How can a small helical protein cover exposed hydrophobic side chains while also satisfying the charged and polar groups around them? This site on an acylphosphatase from a Spirochaetota bacterium poses that problem, with phenylalanines and a valine lying among arginines, a glutamate and loop backbone.

Target sequence: MPGVRKHLIIRGRVQGVFYRVSFQERAFALDVTGWVKNNYEGSVEAVIEGSEGSIDKLIKWCYHGPRGASVTDVEVKSEEHTGSFNTLSIKHGGW

Starting minibinder, 74 residues: QNEEIIKRFLDFLGSFLEDAIDMLLPFLIKKLLSEGDEDDEDEDDEVAEIIIDAVERFIKFTARFFKEFIKAQQ

Here is the predicted structure of the unmutated complex.
Amino acid sequence: MPGVRKHLIIRGRVQGVFYRVSFQERAFALDVTGWVKNNYEGSVEAVIEGSEGSIDKLIKWCYHGPRGASVTDVEVKSEEHTGSFNTLSIKHGGW
Amino acid sequence: QNEEIIKRFLDFLGSFLEDAIDMLLPFLIKKLLSEGDEDDEDEDDEVAEIIIDAVERFIKFTARFFKEFIKAQQ
């Protein structure tokens, strides 16, 4: 089965609560690659690739996040899988 | 390989420190501005929970990086 690519925008109290490090840890456990970053306006944005099952599990986790997070919305957009990532990176700065 | 593990660890450290500071800084500022008011029992419990959660994550994630790094040396 070819892999799946999703573009996520996660909204709520999701910055300053260890969301990105928890996301990276979970993604690594699921063999999901891509990147995650904080956006200036307060959301967390990610692009992820992996098996359909692993991606579904990670997205389900995103609705809850780590302790201290209050997730109000997870926007999910499917994209064409490219296989361009070899790990789950955390982006710093820039947008 | 080692370079990817190290990069993932540096990503972790940077993001961890940024979020730890963001979580704790408001409580520190509030305490300094209150000029040593006696502890607010509910707020002190909240700070303790933040610190415990941060320590748990640091230990867990660092241990996983250490195990992965050792495995990569084999």

All structures and outcomes here are computed predictions, and none has been tested in the laboratory. Each trial makes one or more swaps in the parent sequence, meaning the best binder so far, and is judged against it. Swaps carry forward only where stated.

What does D19A do? In the binder's first helix, D19 rests against target G16 and F18, hydrogen bonds to the F18 backbone and forms a salt bridge with target R20.

Result: A large predicted loss, with no reliable placement of the binder on the target. Alanine can supply neither polar interaction, which suggests that the carboxylate helps anchor the helix.

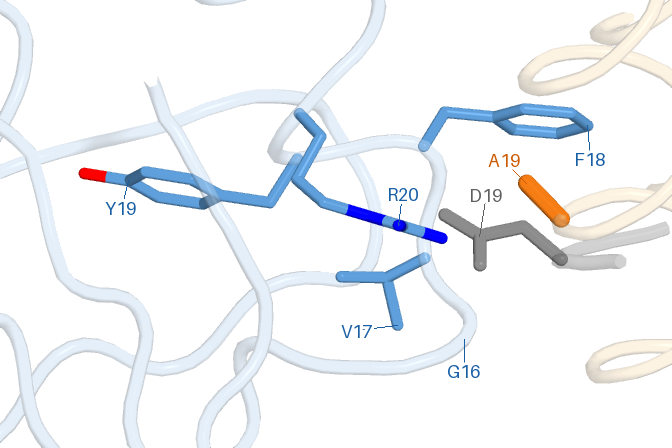
Binder swap D19A near target G16, F18 and R20, with the old side chain gray, the new one orange and target residues blue. Dashes in these pictures mark polar contacts in a single prediction; only those that persist from model to model count as bonds in the text.

How does S15L fare? The binder's S15, also in the first helix, hydrogen bonds to target R20 and touches target I90.

Result: The swap gives a predicted loss. Leucine contacts target R20, V21 and I90, but the hydrogen bond is gone, as is the one from binder D11 to the I90 backbone. Added hydrophobic contact apparently does not make up for them.

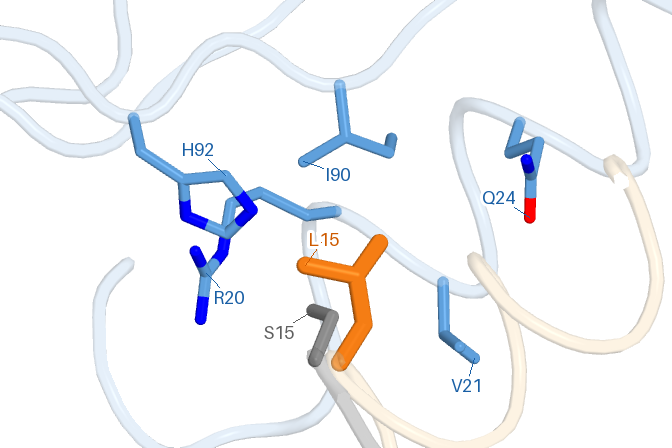
S15L beside target R20, V21 and I90.

What follows from E68V? This glutamate, late in the binder's second helix, lies against target F28.

Result: A predicted loss. Valine finds no lasting contact, perhaps because it is too short to reach the ring. Binder E4, R8 and D11 also lose interactions.

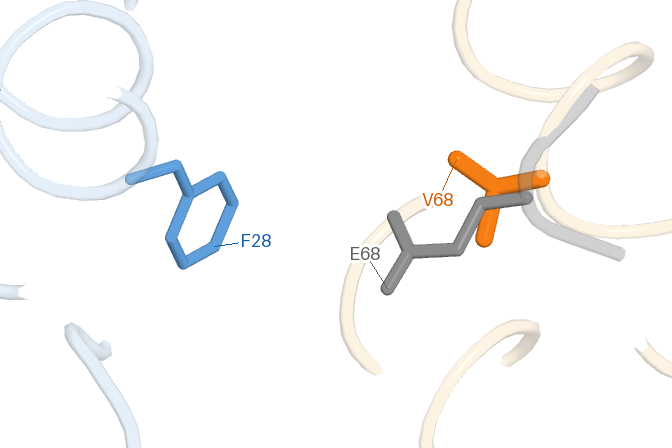
E68V and target F28.

What about D11L? In the first helix, binder D11 touches target I90 and hydrogen bonds to its backbone.

Result: This trial ends in a predicted loss. Leucine meets target H92 instead, through packing and a backbone hydrogen bond. The second helix gains contacts while binder E4 and R8 lose theirs, so removing the aspartate may shift how the binder sits.

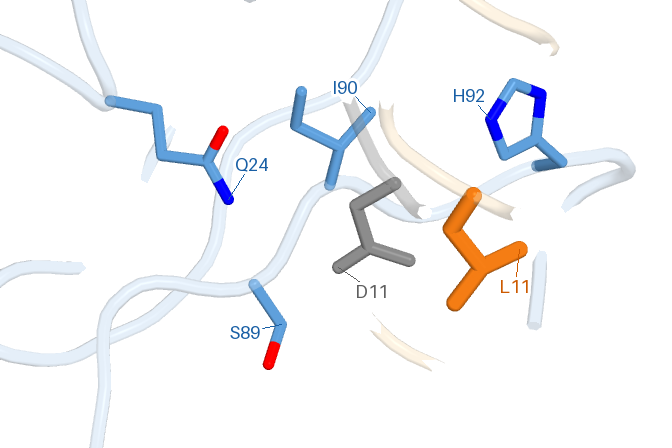
D11L near target I90 and H92.

How do F12L/R57V/E68Q act together? Binder F12, in the first helix, touches target V21. In the second, R57 lies on target F18, hydrogen bonds to S22 and sits near the like charge of R67, while binder E68 meets target F28.

Result: Together they bring a predicted loss. L12 still touches target V21, V57 keeps only the F18 contact, and Q68 has no stable partner. Binder E4 and R8 lose contacts too. The trial cannot separate the effects of the three swaps.

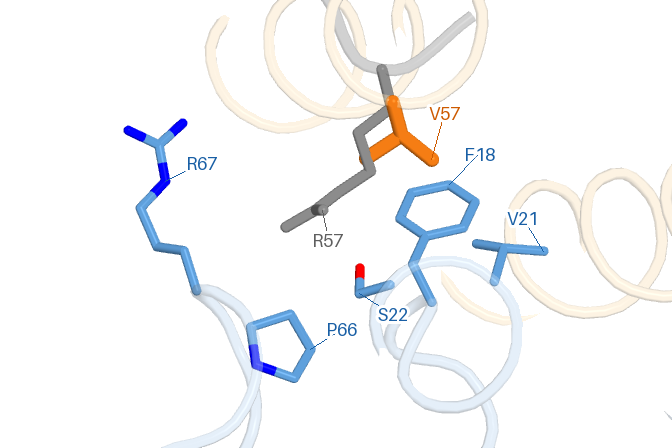
R57V among target F18, S22 and R67.

What comes of K7L/D22V/R57G? In the first helix, binder K7 and D22 only graze target S89 and G16, respectively. Binder R57 contacts target F18 and S22, close to R67.

Result: A predicted loss. V22 settles against target G16, but L7 holds no contact and G57 hardly reaches target E25. Glycine removes a side chain and tends to destabilize helices, a plausible cause that this combination does not isolate.

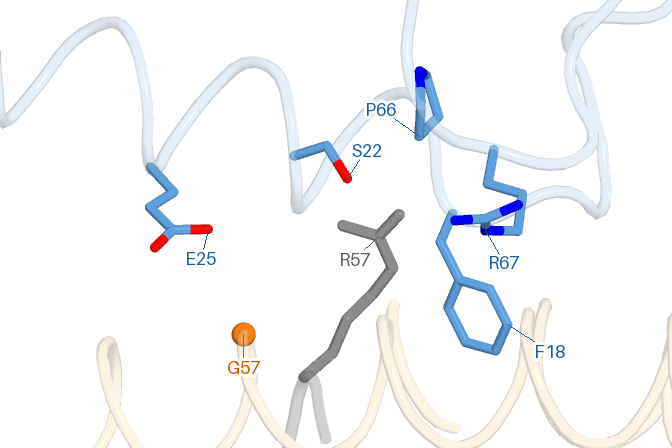
R57G with target F18, S22, E25 and R67.

What is the effect of S15Q? The binder's serine touches target I90 and offers its hydroxyl to target R20.

Result: The predicted loss is large, and the binder has no well-defined position. Since both leucine and polar glutamine do worse than serine, small size probably matters here.

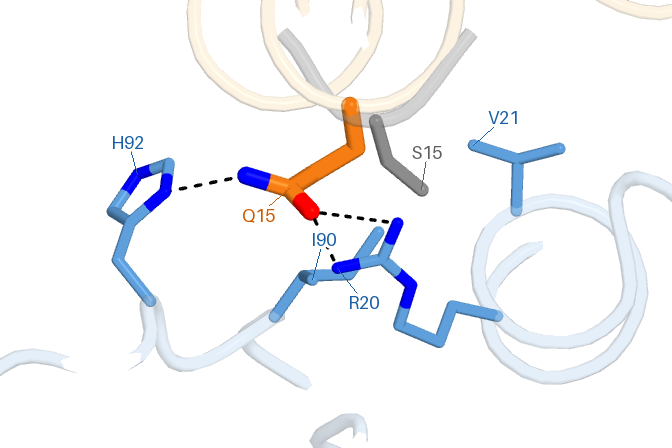
S15Q near target R20, V21 and I90.

How does the design respond to D19Y? The binder's aspartate lies along target G16 and F18, bonding to the F18 backbone and pairing with R20.

Result: A large predicted loss, leaving no trustworthy complex to inspect. Tyrosine is bulky and alanine small, but both are uncharged, which points to the missing carboxylate as a shared cause.

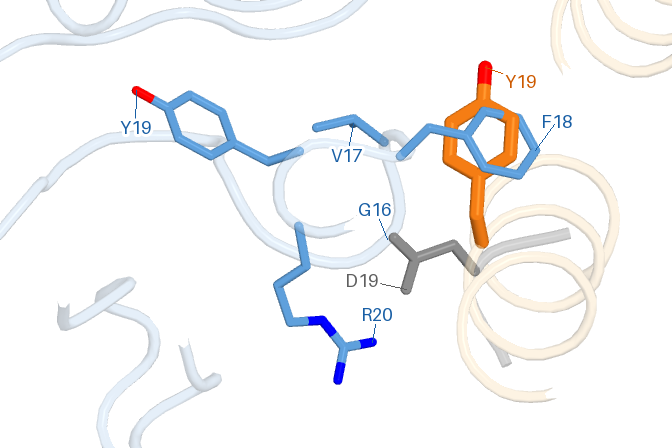
D19Y laid onto the parent sequence's pose, beside target G16, F18 and R20.

What happens with A20S? This alanine in the binder's first helix sits against target F18.

Result: The prediction is essentially unchanged, and the parent sequence stays. Serine only brushes the ring, so a lighter contact here seems tolerable.

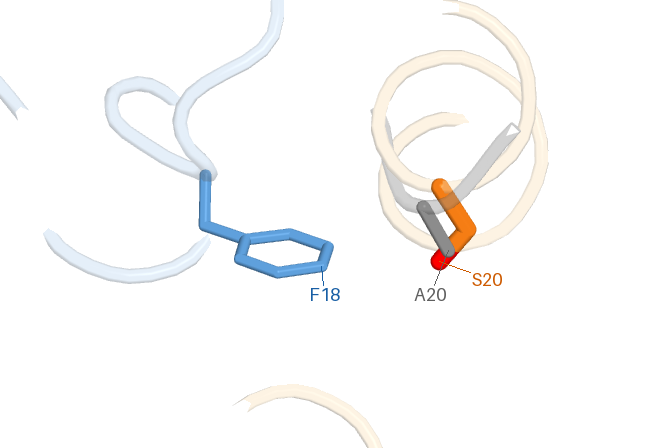
A20S next to target F18.

What does G14I/D42K/F61L do? Binder G14, in the first helix, scarcely reaches target H92. In the second, D42 has no regular target partner and F61 lies against target E25.

Result: A predicted gain, and all three swaps enter the parent sequence. I14 packs against target H92, L61 spans target V21, E25 and F28, and K42 remains without a partner. Binder R8 moves to target T87, and binder D11 engages H92. Better hydrophobic fit or a helix steadied by replacing glycine could explain the gain, but no single swap can claim it.

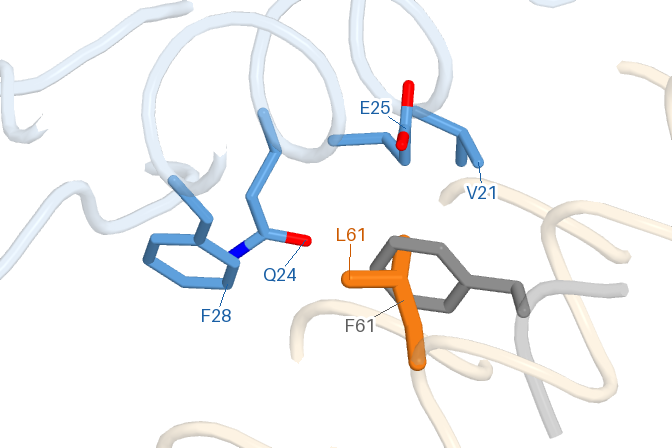
F61L among target V21, E25 and F28.

How does R8Y compare? Early in the first helix, binder R8 now rests on target T87.

Result: The two come out about level, so the swap is not kept. Tyrosine hydrogen bonds to target N86 and touches T87 and S89. These added contacts bring no evident predicted benefit.

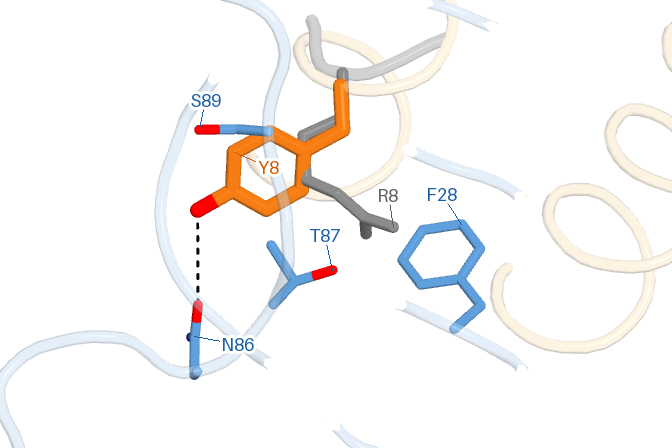
R8Y beside target N86, T87 and S89.

What about I50Q? In the parent sequence, this second-helix isoleucine nestles against target F18, R67 and G68.

Result: The outcome is a predicted loss. Glutamine merely skims target G68, and contacts along the binder's first helix rearrange. A nonpolar side chain probably better suits the aromatic ring and the hydrocarbon part of the arginine.

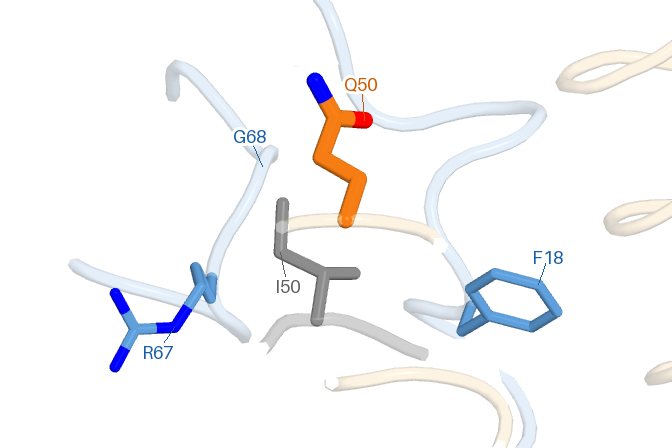
I50Q with target F18, R67 and G68.

What does R57V do alone? In the current parent sequence, binder R57 touches and hydrogen bonds to target S22 and forms a salt bridge with target E25.

Result: A large predicted gain, and the swap carries forward. Valine fits against target V21, S22 and E25, while binder E49, K60 and L61 gain contacts with target R67, E25 and Q24, respectively. A compact side chain may let the helices sit closer, outweighing the lost polar bonds. The same swap appears in an earlier predicted loss, so its companions there, or the different parent sequence, probably matter.

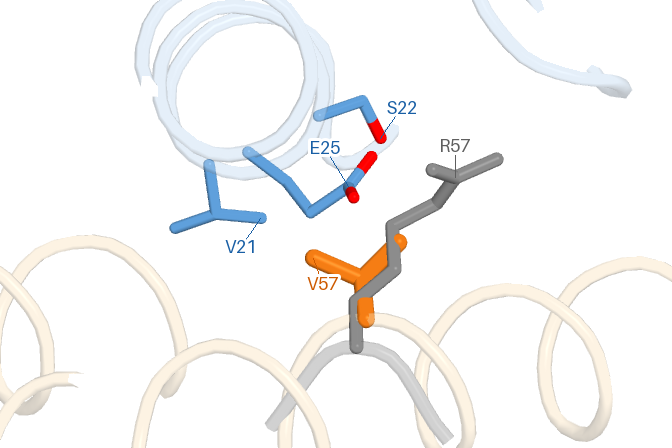
R57V against target V21, S22 and E25.

How does D19A fare in this updated parent sequence? Binder D19 still touches target G16 and F18, with its bonds to the F18 backbone and R20 intact.

Result: Again a large predicted loss, with no dependable binding arrangement. The new packing elsewhere apparently cannot replace this polar anchor.

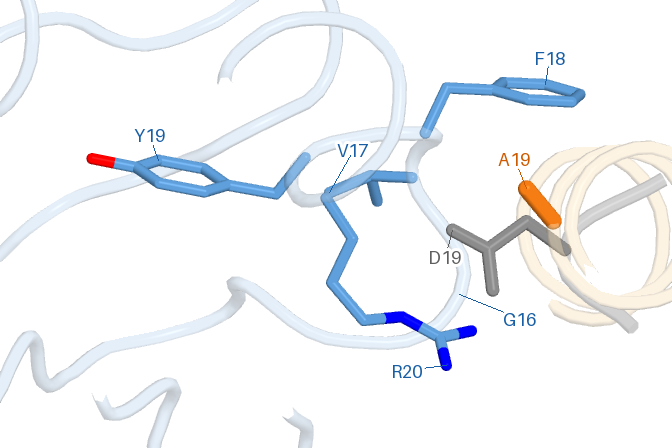
D19A laid onto the parent sequence's pose, near target G16, F18 and R20.

What follows from R8M/D19E/I50R? Binder R8 touches target T87, D19 engages target G16, F18 and R20, and I50 lies against target F18, R67 and G68.

Result: The combination produces a large predicted loss. M8 touches target F28 and T87, and E19 preserves the aspartate's interactions. R50 keeps target R67 and G68 but leaves F18 and comes near the positive charge of target R13. Repulsion and lost packing are likely contributors, though the longer glutamate or the methionine could also play a part.

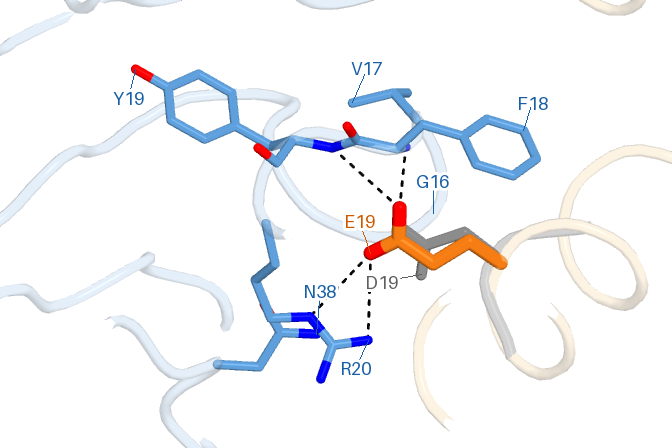
D19E beside target G16, F18 and R20.

What is the effect of D22L? This aspartate in the binder's first helix lies against target G16.

Result: No appreciable predicted change, and the aspartate stays. Leucine makes the same contact, suggesting that charge matters little here.

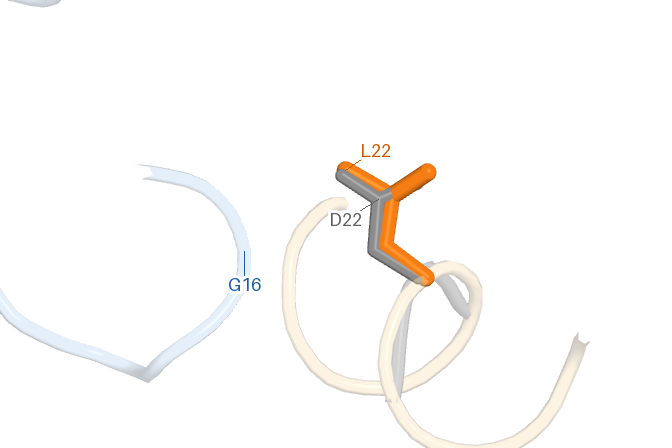
D22L and target G16.

What happens with D53N? In the second helix, binder D53 forms a salt bridge with target R67.

Result: A large predicted loss follows. Asparagine only grazes target F18 and R67. Binder I50 also loses target R67 and G68, and binder I51 loses F18. Since the swap removes charge with little change in size, the salt bridge probably helps hold the neighboring packing in place.

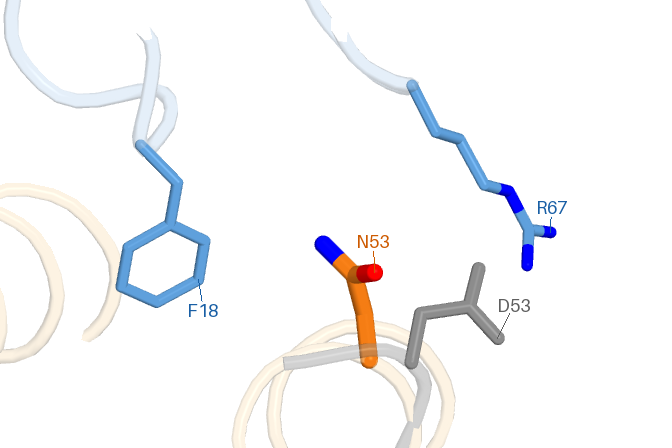
D53N near target F18 and R67, with the parent binder laid onto the variant's pose.

The best design overall carries G14I/D42K/R57V/F61L. It shows a large predicted gain over the start and has a confidently modelled interface.

Final sequence: QNEEIIKRFLDFLISFLEDAIDMLLPFLIKKLLSEGDEDDEKEDDEVAEIIIDAVEVFIKLTARFFKEFIKAQQ

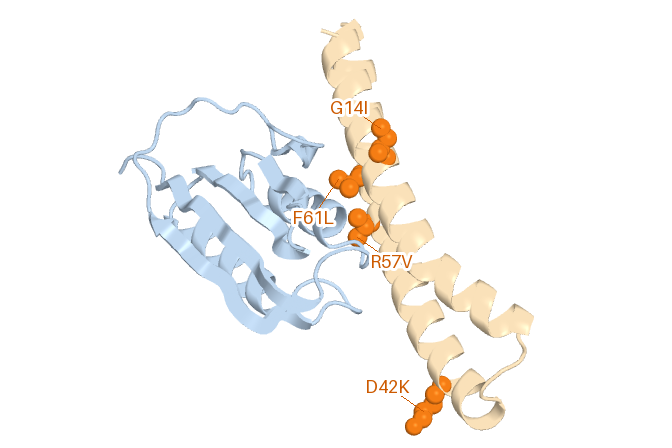
The whole final complex, with the target pale blue, the binder pale orange and side chains that differ from the start as orange spheres.

What does this target want from a binder? The predictions favor two acidic anchors: binder D19 for target R20 and the F18 backbone, and binder D53 for target R67. They also favor a small hydrogen-bonding serine at binder position 15.

Around these anchors, they favor aliphatic side chains: I50 against target F18, R67 and G68, and compact V57 against target V21, S22 and E25. Binder L61 on that same target helix and I14 on target H92 fit this pattern, although their support comes from a combined trial. Binder positions 8, 20 and 22 each tolerate the single swap tried there.

The predictions argue against neutralizing either anchor, enlarging binder position 15, or putting a polar or positive side chain at position 50. Hydrophobicity helps only where it fits, since D11L and E68V each bring a predicted loss in the starting design.